# Mutating a minibinder against an IS110-like transposase

The target is a transposase IS110-like N-terminal domain-containing protein from Gammaproteobacteria.

Target sequence: MTIQTYFGLDNDENSWLLVQRSEGTTVFLRRFKNTVDGLDELSKFIKSRCEKPRIYIKSTGCAALGLLKYLCGIPGIEVVFISQAGFKQYQTCLPKSIIRNSKATSFEAEILADCAERMI

Starting binder: MKELDKYLSYFDDEFQKELKEFVATFDPPTIEPVEDPGGKPGVVIIFNRKKQKTILKLLIFFN

Modelled complex:
């Protein structure tokens, strides 16, 4: 049986923060530079962790599409862009027991990883 | 197609333009209704690349 793995991927101007969560727990967190080498490293890292990655990304300009070229080379990958309005609405639906550290720079990536696990 | 363009308007113009160029080699998309955990309605637009088993989705919730 192939195990599905759930990631959130959040962009600031210079980097991508990749978060893996499982059942409310952050399994790992790693930042990759938004450069050719950094995106290649990110792609190789995801490929090494599982056969069926599912990645949620908040839609933000054109930066996500450059990343998409690297991600779509991974066999079996599923990439989901959620609209910003949809992402904010999802946050209002979360039980307080899921809230971890809402002020951490990783918060949105962690919520995106939760989305990947809980939504289609 | 006009239905696709309607839903793409939830994303900024540059994203829409770049996305269309990117998915030109994908299979034609499908559009399915969805709901978030709170019951808010939306759609998911699904693009498949058959031989590589690559799935790209756009997830939109209506206001």
């Amino acid at each position: 049986m192939t195990i599905q793995t759930y990631f959130g991927l959040d962009n600031d101007e210079n980097s991508w923060l990749l978060v893996q969560r499982s059942e409310g727990t952050t399994v790992f967190l790693r930042r990759f530079k938004n450069t050719v080498d950094g995106l290649d490293e990110l792609s190789k890292f995801i490929k090494s962790r599982c056969e069926k990655p599912r990645i949620y990304i908040k839609s933000t300009g054109c930066a996500a599409l450059g990343l998409l070229k690297y991600l779509c080379g991974i066999p079996g990958i599923e990439v989901v862009f959620i609209s910003q309005a949809g992402f904010k609405q999802y946050q209002t639906c979360l039980p307080k027991s899921i809230i971890r550290n809402s002020k951490a720079t990783s918060f949105e990536a962690e919520i995106l990883a939760d989305c990947a696990e809980r939504m289609i | 197609m006009k239905e696709l363009d309607k839903y793409l308007s939830y994303f900024d113009d540059e994203f829409q333009k770049e996305l269309k160029e990117f998915v030109a080699t994908f299979d034609p998309p499908t559009i399915e209704p969805v709901e978030d955990p709170g019951g808010k309605p939306g759609v998911v637009i699904i693009f498949n690349r058959k031989k590589q088993k690559t799935i790209l989705k756009l997830l939109i919730f209506f206001n």

All structures and effects on binding described here came from computational prediction, not laboratory measurement.

## E14→V, F22→I, K57→P

Following E14→V, F22→I and K57→P, the binder was predicted to bind far more weakly than its parent, the starting design. In the binder's helix, position 14 lost target C62 and position 22 lost target C72. K57, in the binder's third strand, had formed a salt bridge with target E78 and backbone hydrogen bonds with V79 and F81. These vanished, and the binder docked differently. Proline lacks the backbone NH needed for strand pairing, making it the likeliest culprit, though it was not tested alone.

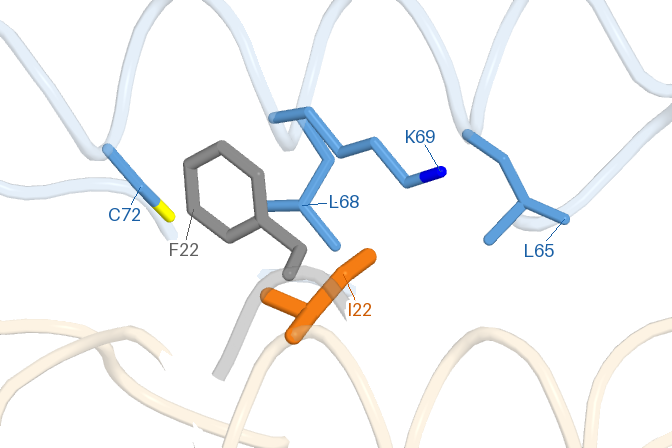
F22→I near target L65, L68, K69 and C72, with the old side chain gray, the new one orange and target residues blue, as in all close-ups. Dashes in these pictures mark polar contacts in a single prediction; the description keeps to bonds found in a majority of the models.

## L59→D

Mutant L59→D showed diminished predicted binding. The strand residue L59 had nestled among target Y56, V80, I82 and M119. Aspartate hydrogen-bonded to Y56 but gave up V80, M119 and the backbone bond to S83. One polar bond was probably poor compensation for placing a charge in a greasy patch.

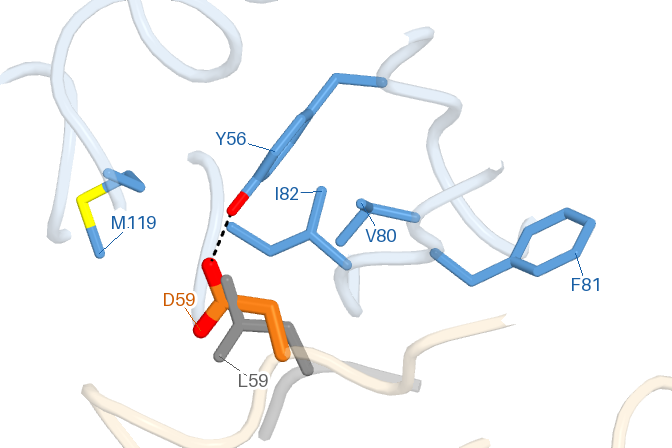
L59→D among target Y56, V80, F81, I82 and M119.

## L59→N

Swapping in L59→N left a far weaker binder in the prediction. Asparagine retained only the backbone bond to target F81. Since it is neutral, the trouble at this position appeared to be polarity and lost packing rather than charge alone.

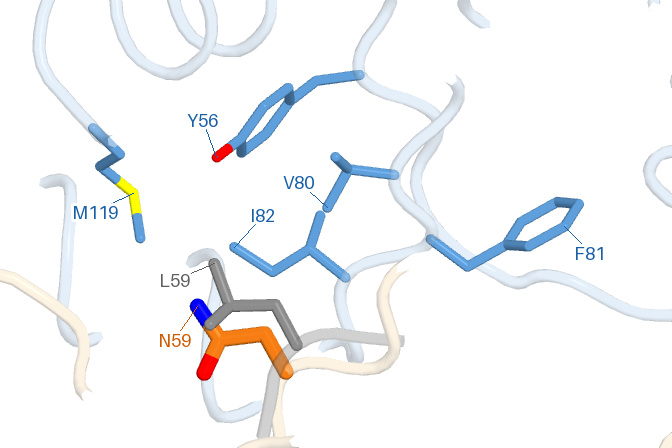
L59→N among target Y56, V80, F81, I82 and M119.

## E14→D

According to the prediction, the E14→D variant bound about as well as the parent. The shorter acid only grazed target C62 and L65, so glutamate's contact with C62 seemed to contribute little. Like other neutral changes, this one was not kept.

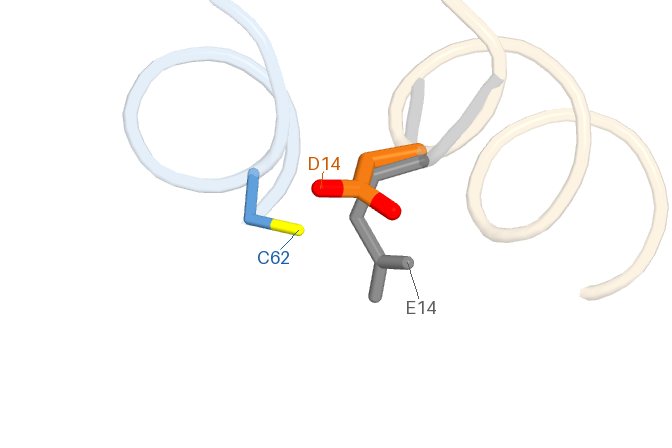
E14→D beside target C62.

## F61→I

Following F61→I, predicted binding stayed about the same. At this strand position, isoleucine still touched target G86 but traded M119 for Q89, while binder P37 picked up M119 and binder V34 and V44 reached I120. An aromatic ring was apparently unnecessary here.

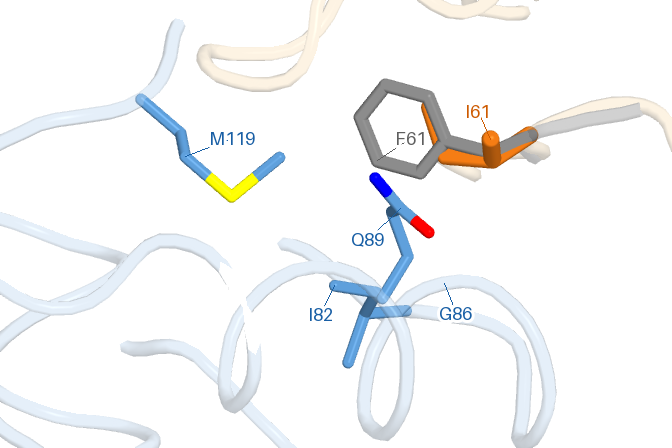
F61→I near target I82, G86, Q89 and M119.

## D12→N, E18→W, F61→I

In mutant D12→N, E18→W, F61→I, predicted binding was preserved. The binder's loop residue N12 brushed target G61, W18 lay against L65 and L68 instead of C62 and L65, and I61 reached Y90. However, binder L19 lost target L65 and binder L56 lost L68. The bulky tryptophan may simply have taken over its neighbours' contacts.

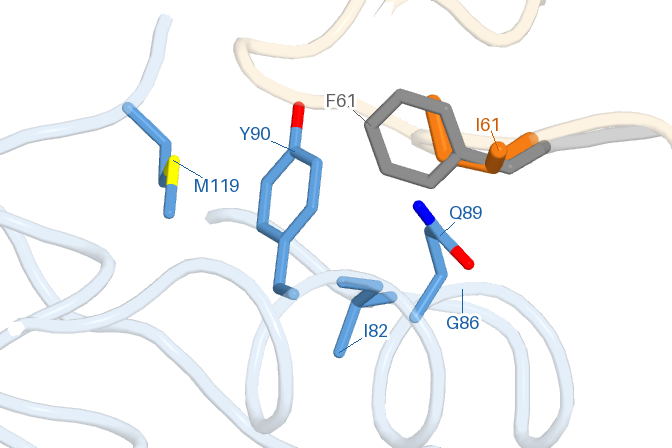
F61→I near target G86, Q89, Y90 and M119.

## F11→L

Swapping in F11→L left an about equally good binder in the model. The loop phenylalanine had rested against target S59 and S83, whereas leucine only skimmed S59. Covering these small polar residues seemed to be worth little.

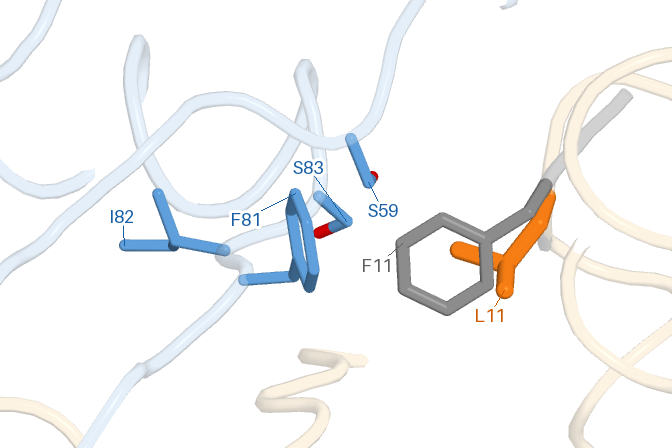
F11→L near target S59, F81 and S83.

## E14→L, L59→V, F61→D

The E14→L, L59→V, F61→D variant was predicted to bind much like the parent. Binder L14 hardly reached target C62, and D61 exchanged G86 and M119 for A85. V59 made fewer contacts than leucine but lay against target I82 and I120 and kept the backbone bond to F81. In this combination, position 61 tolerated the aspartate that had been costly at 59.

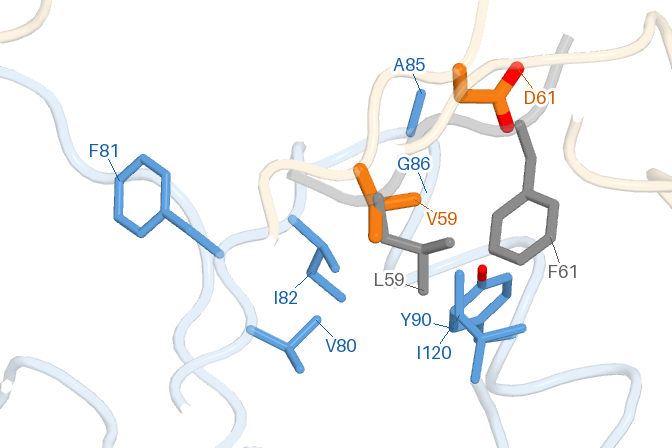
L59→V and F61→D near target F81, I82, A85, G86 and I120.

## L56→Q

Following L56→Q, the binder was predicted to bind more weakly. Leucine had pointed from the binder's strand into a hydrophobic cluster of target L68, V79 and F81. Glutamine sat by G76 instead and bonded to the I77 backbone. The pose shifted, and binder L58 took over L68 and V79, suggesting that the strand slid to keep a leucine in that cluster.

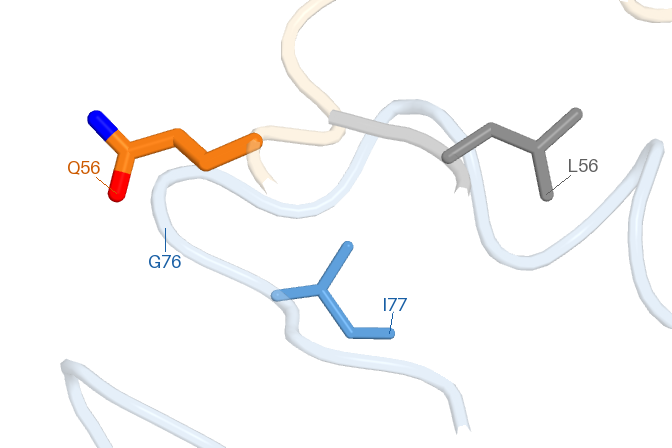
L56→Q near target G76 and I77, with the old binder superimposed on the new pose.

## E14→Q, R49→E, L58→N

In mutant E14→Q, R49→E, L58→N, predicted binding was greatly diminished. The model could not place the binder reliably, so there were no new contacts to interpret. In the parent, E14 had touched target C62, R49 had grazed C72 and L58 had leaned on F81. A polar residue beside F81 or the charge reversal at 49 might have been responsible, but these were not separated.

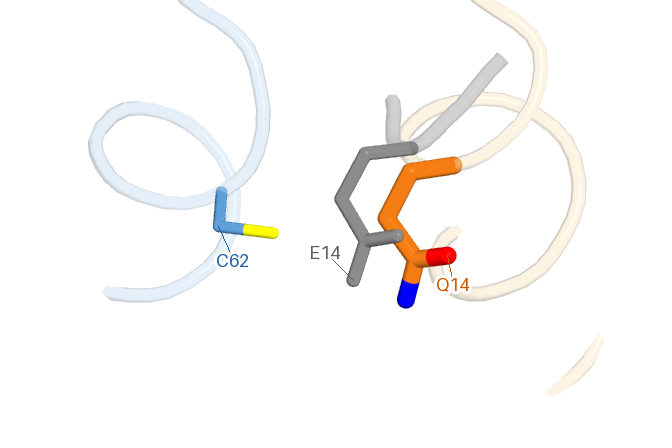
E14→Q beside target C62.

## L58→A

Swapping in L58→A left predicted binding about unchanged. Alanine scarcely reached target F81, and binder L59 lost its Y56 contact and S83 backbone bond, while binder D36 gained a hydrogen bond to Q89. Losing leucine's bulk was therefore unlikely to explain the previous mutant by itself.

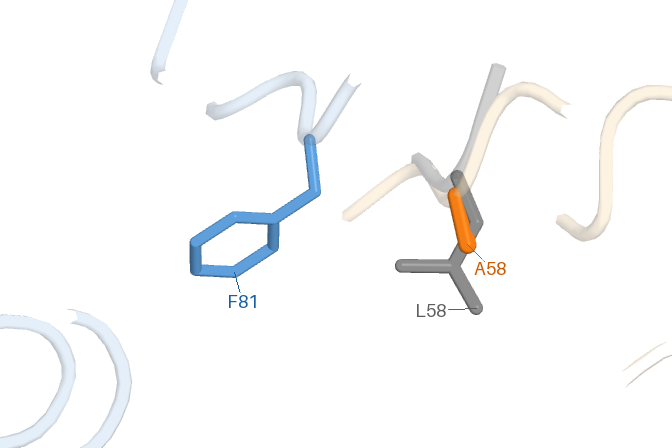
L58→A beside target F81.

## I55→T

According to the prediction, the I55→T variant bound better than the parent and so replaced it. Like isoleucine, threonine touched target E78 and made backbone bonds to I77 and V79, so local contacts did not explain the gain. Threonine is also β-branched and suits a strand, and its polarity may be a better match beside a glutamate. Elsewhere, binder F11 and L19 gained target F81 as L56 lost it, and binder F26 reached C72.

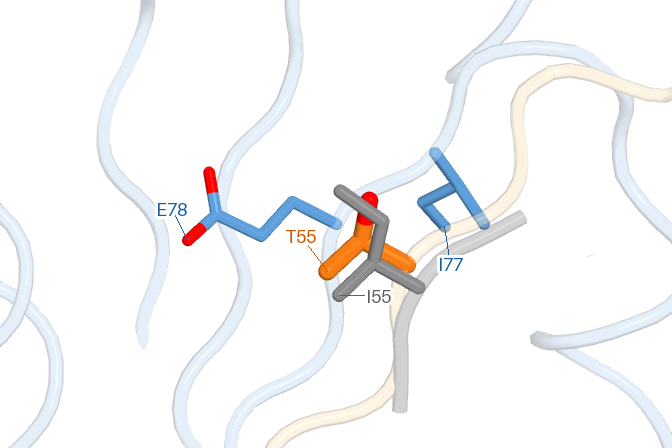
I55→T beside target I77 and E78.

## E18→N, L19→E, K40→R

Following E18→N, L19→E and K40→R, predicted binding weakened. In the new parent, binder E18 had formed a salt bridge with target K69, which asparagine could not maintain. Binder L19 had covered L65 and F81, whereas glutamate made no lasting contact. R40 touched target Q89 just as lysine had, so the helix mutations were the likelier cause. Binder F22 also lost K69 and C72.

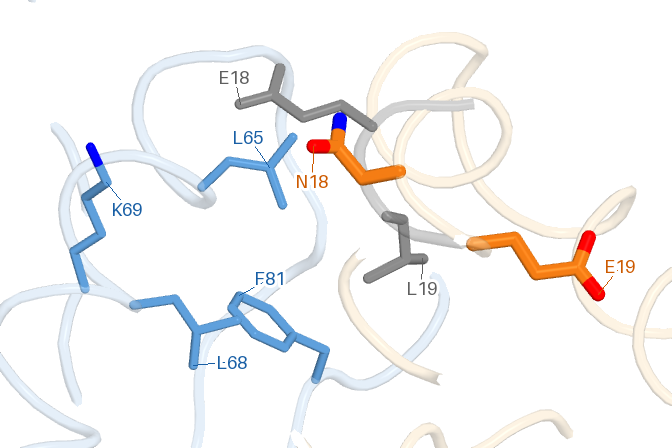
E18→N and L19→E near target L65, L68, K69 and F81.

## L59→V

In mutant L59→V, predicted binding was preserved. Valine lost target Y56 and Y90 but held V80, I82 and the backbone bonds to F81 and S83. Set beside aspartate and asparagine, this suggested that being nonpolar mattered more than size at position 59.

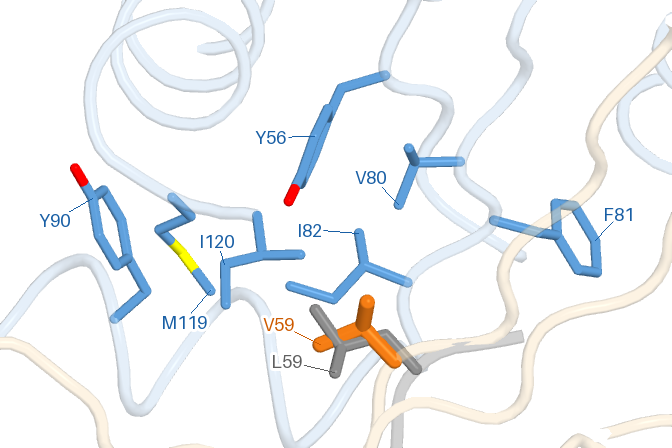
L59→V among target Y56, V80, F81, I82 and Y90.

## F15→L

Swapping in F15→L gave a stronger predicted binder, which became the parent. This helix position kept target S59, G61 and L65 but exchanged F81 for C62, and binder D12 gained a hydrogen bond to Q84. The smaller leucine may have let the helix seat more comfortably, with F11 and L19 still covering target F81.

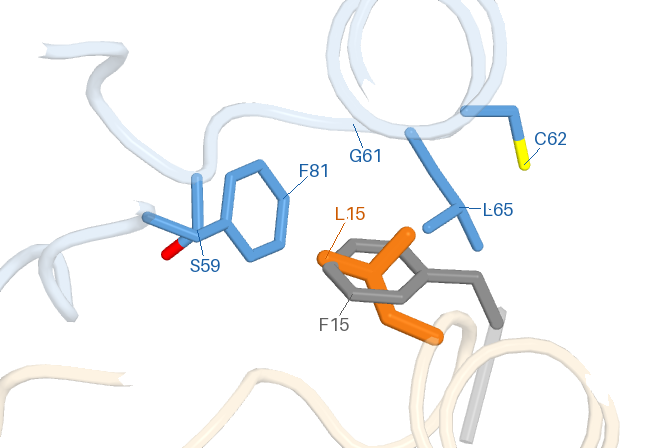
F15→L among target S59, G61, C62, L65 and F81.

## K40→S, K57→F, F61→L

The K40→S, K57→F, F61→L variant was predicted to bind better than the parent, and all three mutations were carried forward. Binder K57 had paired with target E78 but also sat near the positively charged R54. Phenylalanine gave up the salt bridge and a bond to the I120 backbone, avoided that repulsion, and lay across R54, E78 and V80 with strand pairing intact. Binder L61 added target Y90 to its contacts, while S40 largely withdrew from Q89. No single mutation could be credited.

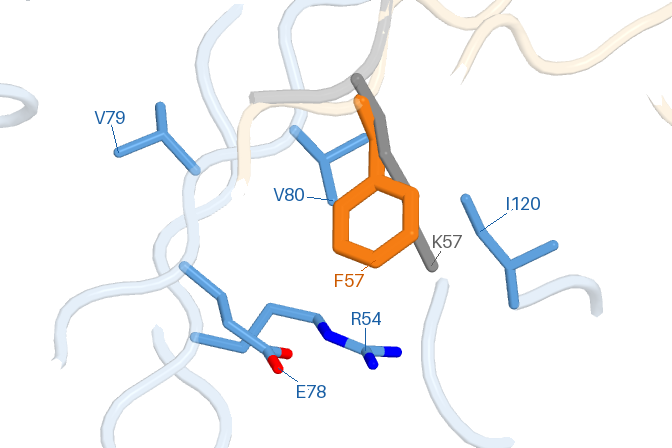
K57→F near target R54, E78, V79, V80 and I120.

## F57→E

Following F57→E, predicted binding was about as strong as before, and the parent stayed. Glutamate formed a salt bridge with target R54 but lay near the negative E78, mirroring lysine's compromise. It kept the V80 contact and the backbone bonds to V79 and F81, so the ring itself seemed dispensable.

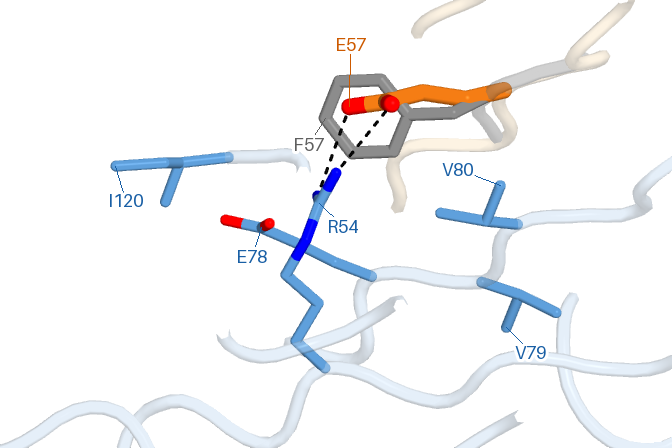
F57→E near target R54, E78, V79 and V80.

## The final design

The best design carried F15→L, K40→S, I55→T, K57→F and F61→L. It had a confidently modelled interface and was predicted to bind far better than the starting binder.

Final binder: MKELDKYLSYFDDELQKELKEFVATFDPPTIEPVEDPGGSPGVVIIFNRKKQKTTLFLLILFN

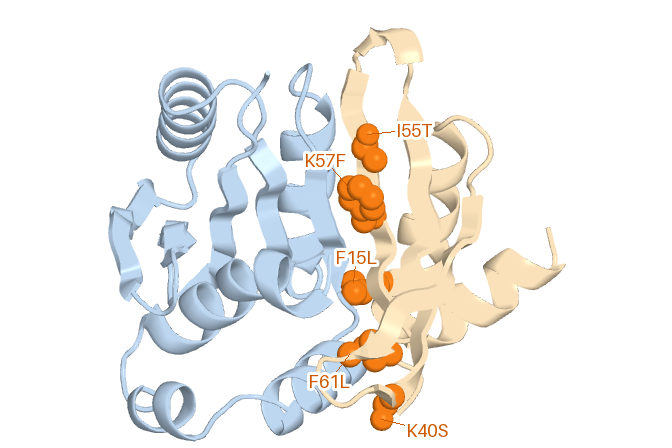
The final complex, with the target pale blue, the binder pale orange and side chains that differ from the start as orange spheres.

## What this target wants from a binder

The predictions favored a binder strand paired backbone to backbone with target I77, V79, F81 and S83, through binder positions 55, 57 and 59. Threonine was preferred to isoleucine at 55. Position 57 accepted phenylalanine or glutamate, but proline is best avoided. The clearest side-chain needs were leucine at 56, facing target L68 and V79, and leucine or valine at 59, facing V80 and I82. Every polar replacement tried at these two sites lowered predicted binding.

The binder's helix covered the adjoining surface around target L65, L68, K69 and C72. There the predictions favored leucine over phenylalanine at 15 and, less certainly, retaining nonpolar L19 and F22 along with E18 opposite target K69. Positions 11, 14 and 61 were more forgiving, and 58 tolerated alanine, although asparagine at 58 and glutamate at 49 remained suspect.